Q: The target is a DUF4259 domain-containing protein from Chitinophagaceae: MGSWGFTNFDNDTAQDFVAEVEEGGIDRIVSAIEVIKSIDEDAYLDSDLCAEALAAIEYIATAKGHMAEDFPEDAEDWVNAHKAQLQIIRGIVVKCQQAIDRIKNNSELKDLWEETEDFENWKKVLDDLNTRIS

The starting antibody Fv, with heavy (HC) and light (LC) chains each numbered sequentially, is: VH: QVQLVQSGAEVKKPGASVKVSCKASGYIFTHYALNWMRQAPGQGLEWMGWILAKFGQATYADKFQGRVTFTLDTSISTAYMELSRLRSDDTAVYYCARMTYHGVDAEENNIWGQGTLVTVSS VL: DVVMTQSPLSLPVTLGQPASISCRSSQSLVDIEGVTYFHWYLQKPGQSPQLLIYEASNRASGVPDRFSGSGSGTDFTLKISRVEAEDVGVYYCMQYYSSQRTFGQGTKLEIK

Folding the sequences together gives this model.
């Protein structure tokens, strides 16, 4: 996964995900979040899965009116067109919070950031996201 | 229009391997996970695991860990299940299924293949 | 692993009469928002399983309203108000709360 910063759209996987949401719609967003729960706590959680889930959760936050500063413009247009549908997804807030917690504390993405000077900044991004989807 | 079409029945000897295919159509293959189940004759359903089509990440049921492998060929929208070191109690119908669990599109999110009978006999 | 226990395993029913199938899980399948990670499937003779009831109580598209599901976190019930010939088959409960999905043993419904 190519990455140039610690925010949730500063990587190639998240940018590719934006295009896939245009094609696959809400199902693509929900699938990205739900897959995190499907992986055992003691199993390896790949960093690309983490990046997609965090990007998907940013879509949920944006639909709730809490858009990240670096949220892509064409993704913003898509969210505005689908806002009502995003707001009625059953149980999505709990799934988002569980995914954020798993990614932050037990994932390949956490292990990769833990070795850098940006680890605390990356954790703050995830904590902020968790607040914005609440 | 969403369809999962599986390969044909197989007869195998104990100790051999089998590879069952599941070809998807009518949806964007790489956007979903595929689940594998089996059903021994006169028995109930067993979940064997799933694979995410985009990244090839698989989760295996504990019972099958070490004997089953899920693979993909995304160029032809096809998933594969390979079960090794076959025993007679592996005789079953094997199913693939797309099983997304949110309720918005339940019928579109729960599509099963037709099943593949694998018979293991000496 | 989450154990799913169905009863009865065999259910002969007179046509037009009600039927009830029970499924019990070894742990709660409900999250803090009240979402229940539990489905009912029907496998008609010679067919692949099909989704019948999702999230414990919601009928899948095309399922008649004589089918209903309910649950209390560990105890789930599928009811058929008036059994018809087309309802013959094996009913399975399934949980997906755990990453290790599990099915109940199945309940074979037959017309007596």
């Amino acid at each position: 996964m190519g990455s140039w910063g610690f925010t949730n759209f500063d990587n190639d996987t998240a940018q590719d995900f934006v295009a896939e949401v245009e094609e696959g719609g809400i199902d693509r967003i929900v699938s990205a979040i739900e897959v995190i729960k499907s992986i055992d706590e003691d199993a390896y959680l790949d960093s690309d899965l983490c990046a997609e889930a965090l990007a998907a959760i940013e879509y949920i936050a944006t639909a709730k009116g809490h858009m990240a500063e670096d949220f892509p413009e064409d993704a913003e247009d898509w969210v505005n067109a689908h806002k009502a549908q995003l707001q009625i997804i059953r149980g999505i807030v709990v799934k988002c919070q569980q995914a954020i917690d798993r990614i932050k504390n037990n994932s390949e993405l956490k292990d990769l950031w833990e070795e850098t000077e940006d680890f605390e900044n990356w954790k703050k991004v995830l904590d902020d996201l968790n607040t914005r989807i609440s | 229009q969403v369809q999962l079409v599986q390969s044909g029945a197989e007869v195998k000897k104990p100790g051999a391997s089998v590879k069952v295919s599941c070809k998807a159509s009518g949806y964007i293959f790489t956007h979903y996970a595929l689940n594998w189940m089996r059903q021994a004759p006169g028995q109930g359903l067993e979940w064997m695991g799933w694979i995410l089509a985009k990244f090839g990440q698989a989760t295996y049921a504990d019972k099958f860990q070490g004997r089953v492998t899920f693979t993909l060929d995304t160029s032809i929208s096809t998933a594969y299940m390979e079960l090794s070191r076959l025993r007679s109690d592996d005789t079953a119908v094997y199913y693939c299924a797309r099983m997304t669990y949110h309720g918005v599109d339940a019928e579109e999110n729960n599509i099963w293949g037709q099943g593949t009978l694998v018979t293991v006999s000496s | 692993d989450v154990v799913m226990t169905q009863s009865p395993l065999s259910l002969p029913v007179t046509l037009g009469q009600p039927a009830s199938i029970s499924c019990r899980s070894s742990q709660s399948l409900v999250d803090i928002e009240g979402v229940t990670y539990f489905h009912w499937y029907l496998q008609k003779p010679g067919q692949s399983p099909q989704l019948l009831i999702y999230e414990a109580s919601n009928r899948a598209s095309g399922v008649p309203d004589r089918f209903s599901g309910s649950g209390s976190g560990t105890d789930f019930t599928l009811k058929i108000s008036r059994v018809e010939a087309e309802d013959v088959g094996v009913y399975y409960c399934m949980q997906y709360y755990s990453s290790q999905r599990t099915f109940g043993q199945g309940t074979k419904l037959e017309i007596k």

A: Every structure and binding outcome here is a computed prediction, not a measurement.

Q: In LC N58D/S99R, the original N58 grazes target R90, while S99 rests against target S38 and D40 and hydrogen-bonds to D40. Which is predicted to bind more tightly, this variant or the starting reference?

A: The reference, by a wide margin. The variant has no reliable pose, so its contacts cannot explain why. Arginine might seem suited to target D40, but may be too large for the serine's place.

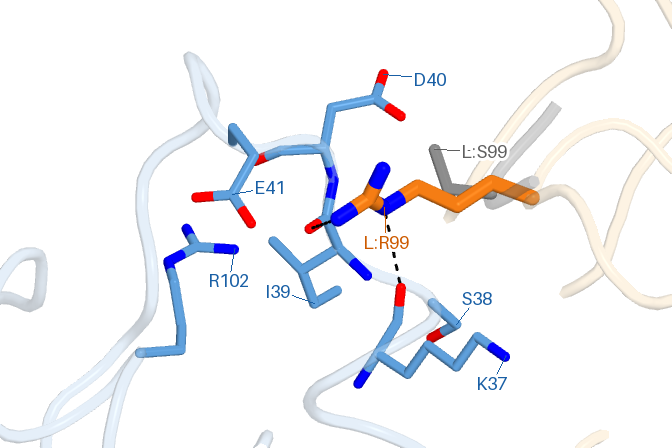
LC S99R near target S38 and D40, with the old side chain gray, the new one orange and target residues blue. Dashes in these pictures mark polar contacts in a single prediction; some don't hold up in repeat predictions, and the text doesn't count them.

Q: HC Y32 hydrogen-bonds to target D27, which HC N109 only brushes. Would HC Y32R/N109D leave predicted binding unaffected?

A: No, it would drop. HC R32 forms a salt bridge with target D27, but HC D109 puts a negative charge beside that same aspartate. Repulsion may outweigh the new pairing, though contacts also shift elsewhere.

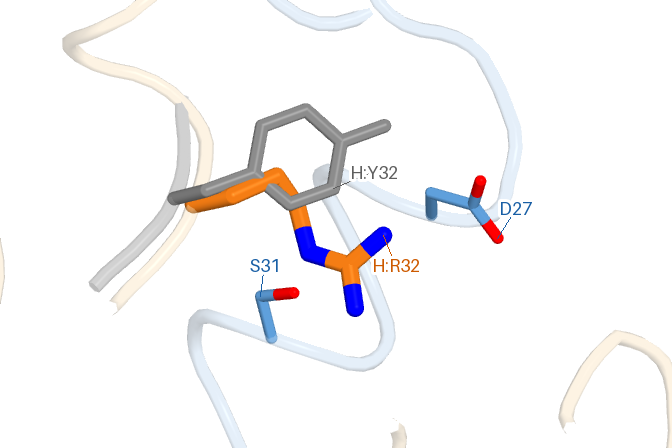
HC Y32R with target D27 and S31.

Q: HC W50 lies against target V35, S38 and I39. Does HC W50Y/N109A, which also trims the asparagine near target D27, improve affinity?

A: No, predicted affinity falls sharply, and no convincing complex emerges. Tyrosine may cover this largely hydrophobic patch less well than tryptophan's broader ring, although the alanine could contribute.

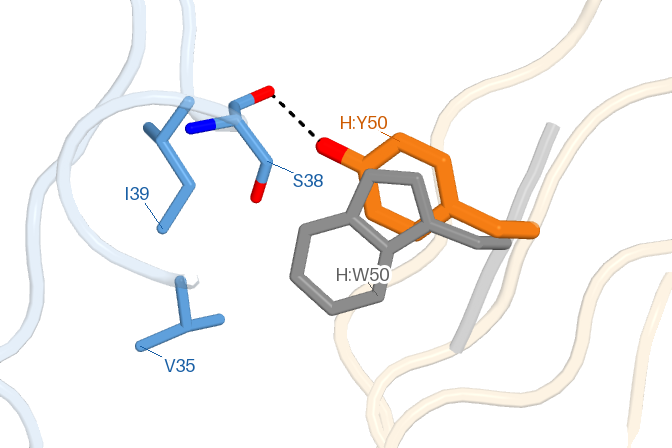
HC W50Y with target V35, S38 and I39.

Q: HC I28V/LC S99K shortens an isoleucine touching target E23 and replaces the serine bonded to target D40. Would that count as affinity maturation?

A: No, it severely erodes predicted affinity and leaves the pose uncertain. A long, positive side chain at LC 99 is again a suspect, but its effect cannot be separated from the valine's.

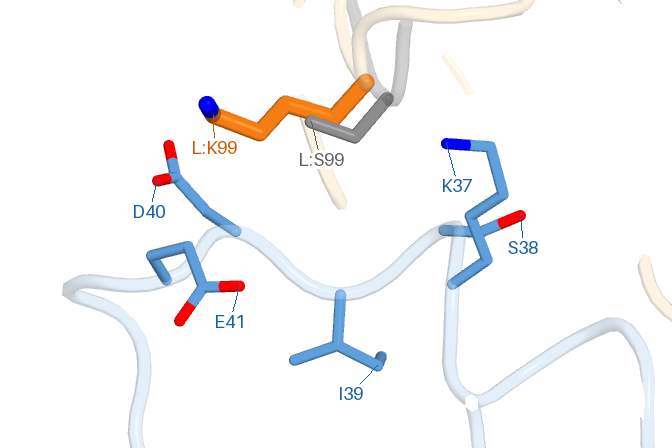
LC S99K with target S38, D40 and E41.

Q: LC D31 skims target V94, and LC E33 sits against target G91 and V94. How should LC D31L/E33L rank against the reference?

A: Far below it in predicted binding, with no dependable pose. Leucines look reasonable beside a valine, but this CDR-L1 loop may need its acidic residues for shape or solvation.

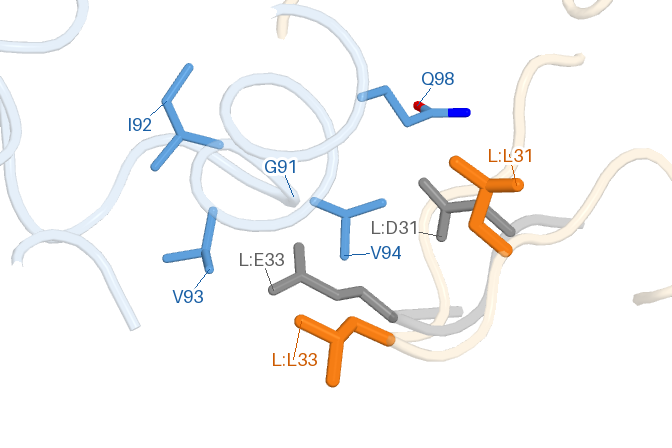
LC D31L/E33L with target G91, V94 and Q98.

Q: HC Y101M/LC D31S changes residues in marginal contact with target E34 and V94, respectively. Which should bind more tightly, variant or reference?

A: The prediction strongly favors the reference, and the variant cannot be placed with confidence. Such faint original contacts do not explain so large a loss.

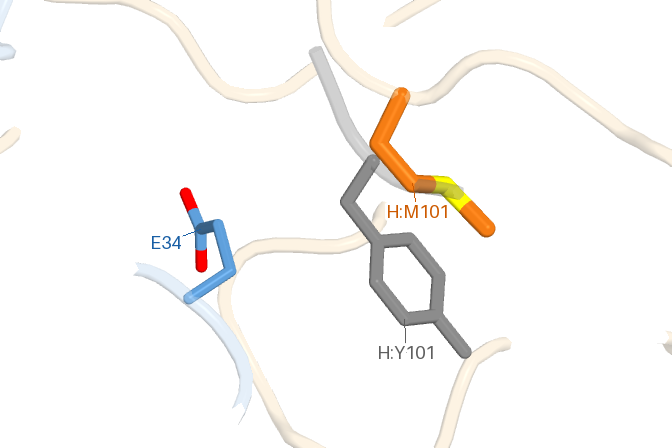
HC Y101M with target E34.

Q: HC Y101F/N109S alters the tyrosine at the fringe of target E34 and the asparagine at the fringe of target D27. Is binding expected to be unaffected?

A: Yes, essentially, so the reference stays. HC F101 settles against target E34, while HC S109 still hardly reaches target D27. Neither the tyrosine hydroxyl nor the asparagine amide appears essential.

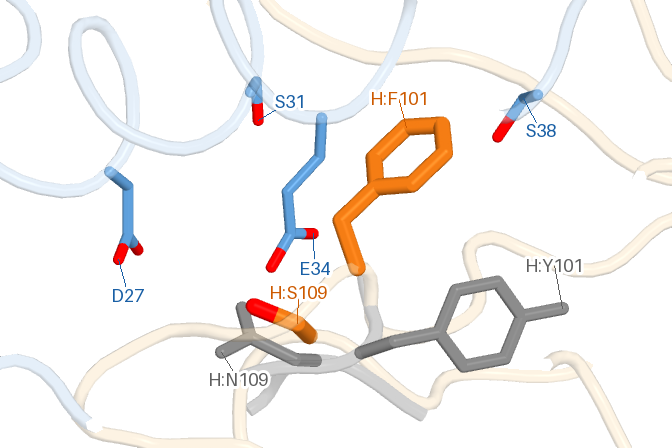
HC Y101F/N109S with target D27 and E34.

Q: Does LC D31W/S99R improve affinity? It replaces the aspartate grazing target V94 and the serine against target S38 and D40.

A: No, computed affinity drops steeply, without a trustworthy pose. Every variant changing either position has fared this way, suggesting that both residues matter, though neither is changed alone.

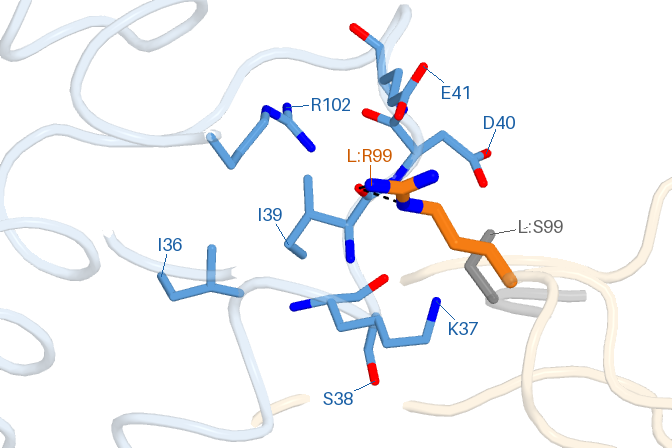
LC S99R with target K37, S38 and D40.

Q: In LC E33V/R101H, the original glutamate contacts target G91 and V94, and the arginine just reaches target S38. Is this an affinity-maturing change?

A: No, it erodes modelled affinity. LC V33 keeps target V94 but loses G91, and LC H101 makes no lasting target contact. Those losses may be responsible, despite a new contact between HC H102 and target E34.

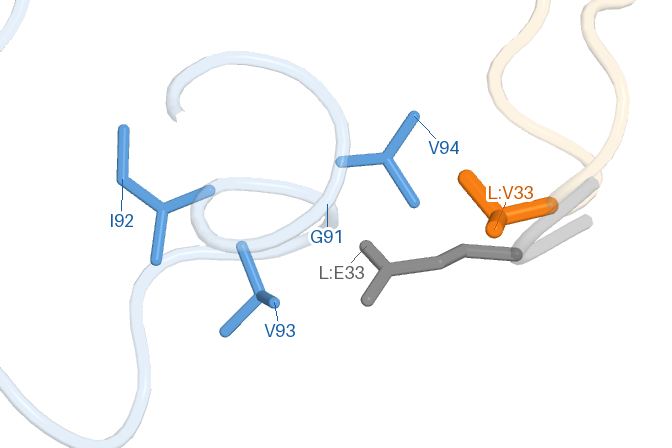
LC E33V with target G91 and V94.

Q: HC Q57 leans on target L49, while HC H102 hydrogen-bonds to target D27 and touches V30. Where does HC Q57R/H102I rank?

A: Far above the reference in predicted binding, so it becomes the new reference. HC R57 forms a salt bridge with target D46, hydrogen-bonds to the backbone of target Y44 and lies along target I39. HC I102 meets target K95, which also gains a hydrogen bond from LC Y37.

Arginine plausibly suits this spot because its long stem offers packing while its charged tip reaches an acidic loop. Isoleucine may suit the hydrocarbon portion of the lysine. Either mutation, or both, could drive the gain.

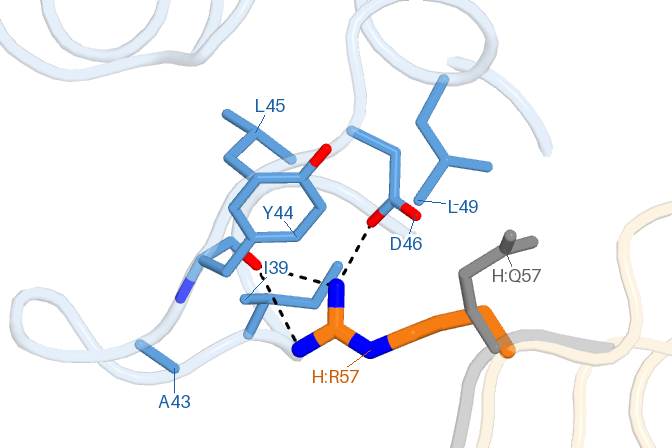
HC Q57R with target I39, Y44, D46 and L49.

Q: In this reference, HC H31 contacts target E20 and R28, and LC E33 contacts target V94. Which binds more tightly in the predictions, HC H31A/LC E33Y or the reference?

A: The reference, by far. LC Y33 keeps target V94, reaches Q98 and hydrogen-bonds to target D101, but HC A31 retains only target R28. HC Y32 also loses its hydrogen bond to target D27, and HC I102 leaves target K95. The light chain's new contacts may come at the heavy chain's expense.

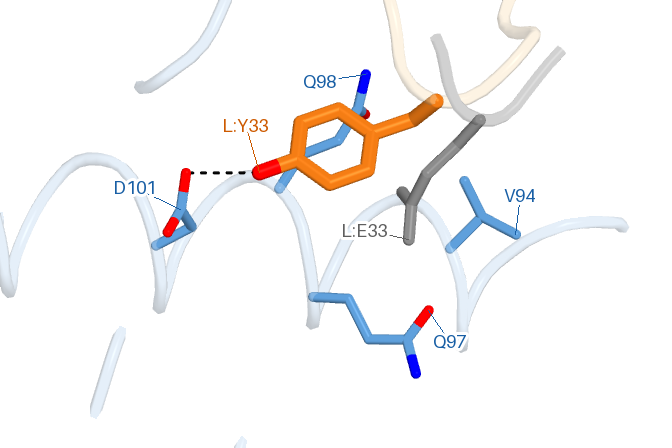
LC E33Y with target V94, Q98 and D101, the old binder overlaid on the new pose.

Q: HC H31N/R57Y replaces that same histidine and the arginine engaging target I39, Y44 and D46. Would binding stay unchanged?

A: No, it is predicted to fall greatly, and no credible pose remains. Tyrosine cannot preserve the salt bridge to target D46, a likely cost, and asparagine offers less packing surface than histidine.

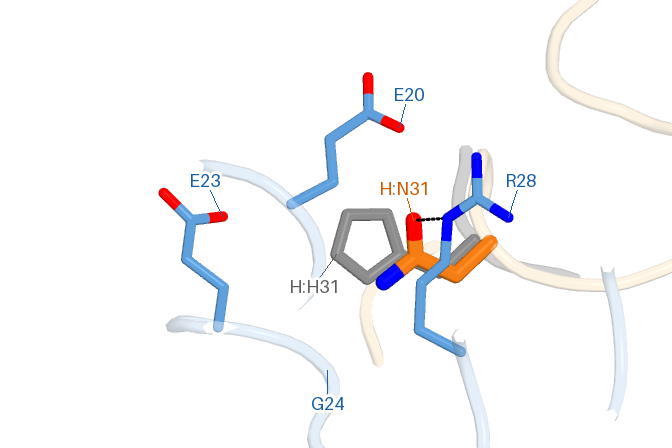
HC H31N with target E20 and R28.

Q: HC V104 rests on target V30, and LC Y37 both lies against and hydrogen-bonds to target K95. Does HC V104T/LC Y37H improve affinity?

A: No, predicted affinity drops. HC T104 keeps target V30 and adds backbone and side-chain hydrogen bonds to target D27. However, LC H37 has no stable target contact, and HC Y101 loses its packing against target E34. Histidine may be too short to hold the lysine, a loss the new bonds apparently cannot offset.

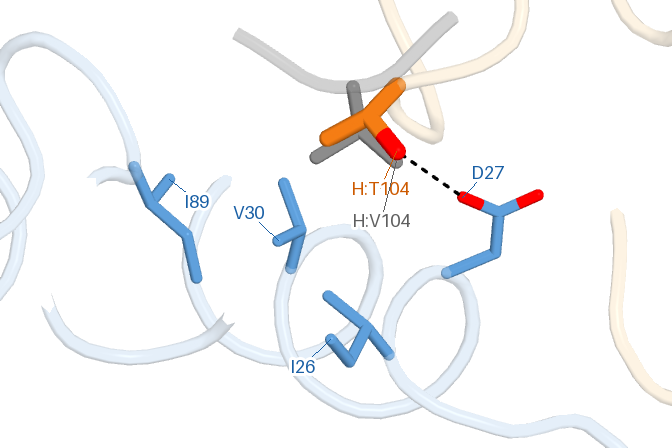
HC V104T with target D27 and V30.

Q: HC H31F/LC N58Y replaces the histidine against target E20 and R28 and an asparagine now lacking any persistent target contact. Would it mature affinity?

A: Yes, predicted affinity rises, and this becomes the reference. HC F31 spans target E20, E23, G24 and R28. LC Y58 lies against target R90 and hydrogen-bonds to it. Elsewhere, LC Y97 regains a backbone hydrogen bond to target K37, while HC L52 loses target L49. Both larger rings probably cover more target surface, though their separate contributions are unknown.

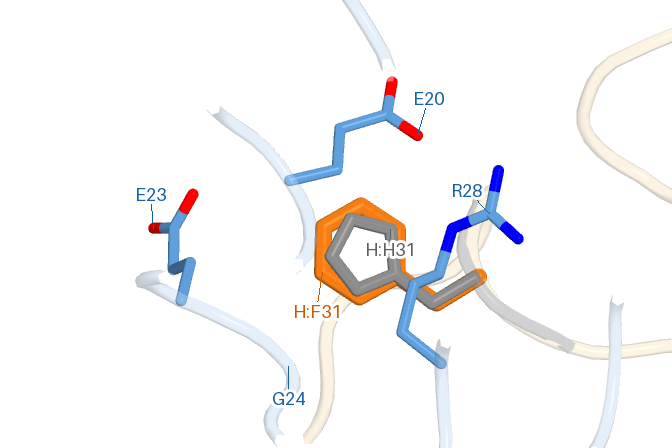
HC H31F with target E20, E23, G24 and R28.

Q: HC Y101 now sits against target E34, and LC E33 against target G91 and V94. How does HC Y101F/LC E33Y rank?

A: Below the reference in modelled binding. HC F101 keeps target E34 and adds a backbone hydrogen bond to it, while LC Y33 trades target G91 for Q98. LC Y37 switches from target K95 to Q98, and LC Y97 loses its bond to target K37. Since HC Y101F is tolerated in an earlier pairing, rearrangement around LC Y33 seems the likelier cause.

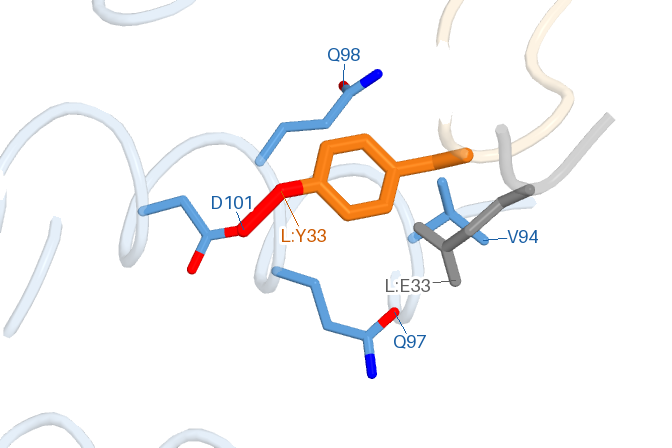
LC E33Y with target V94 and Q98, the old binder superimposed on the new pose.

Q: Which design is best overall?

A: HC H31F/Q57R/H102I with LC N58Y, which has a confidently modelled interface and is predicted to bind far better than the start: VH: QVQLVQSGAEVKKPGASVKVSCKASGYIFTFYALNWMRQAPGQGLEWMGWILAKFGRATYADKFQGRVTFTLDTSISTAYMELSRLRSDDTAVYYCARMTYIGVDAEENNIWGQGTLVTVSS VL: DVVMTQSPLSLPVTLGQPASISCRSSQSLVDIEGVTYFHWYLQKPGQSPQLLIYEASYRASGVPDRFSGSGSGTDFTLKISRVEAEDVGVYYCMQYYSSQRTFGQGTKLEIK

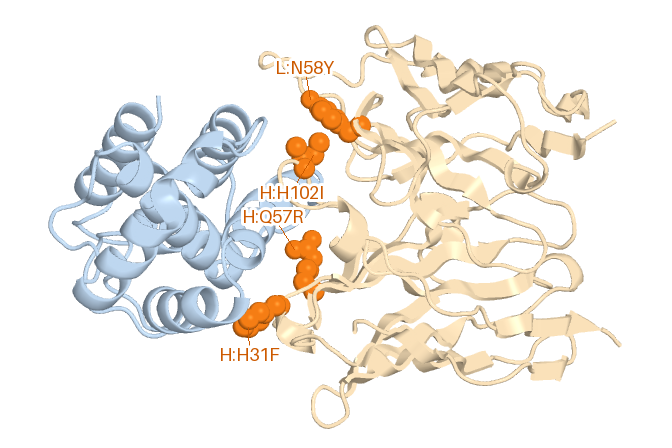
The whole final complex, with the target pale blue, the binder pale orange and side chains that differ from the start as orange spheres.

Q: What does this target want from a binder?

A: The predictions favor arginine at HC 57 for target D46 and the nearby backbone, together with an aliphatic side chain at HC 102 against target K95. They also favor phenylalanine at HC 31 across the target's E20 to R28 stretch, together with tyrosine at LC 58 against target R90. The evidence supports these as pairs.

Around them, they favor keeping HC W50 by target S38, tyrosines at HC 32 and LC 37 to hydrogen-bond with target D27 and K95, a small polar serine at LC 99 for target D40, and acidic LC D31 and E33 near target V94. HC K54 and LC E55 supply salt bridges to target E20 and E52 and to target R90, respectively, though neither is varied.

They discourage long, positive side chains at LC 99, hydrophobic or aromatic replacements at LC 33, smaller residues at HC 31 and added negative charge beside target D27. New hydrogen bonds seem to offer little when established contacts, especially those to target K95, are lost in exchange.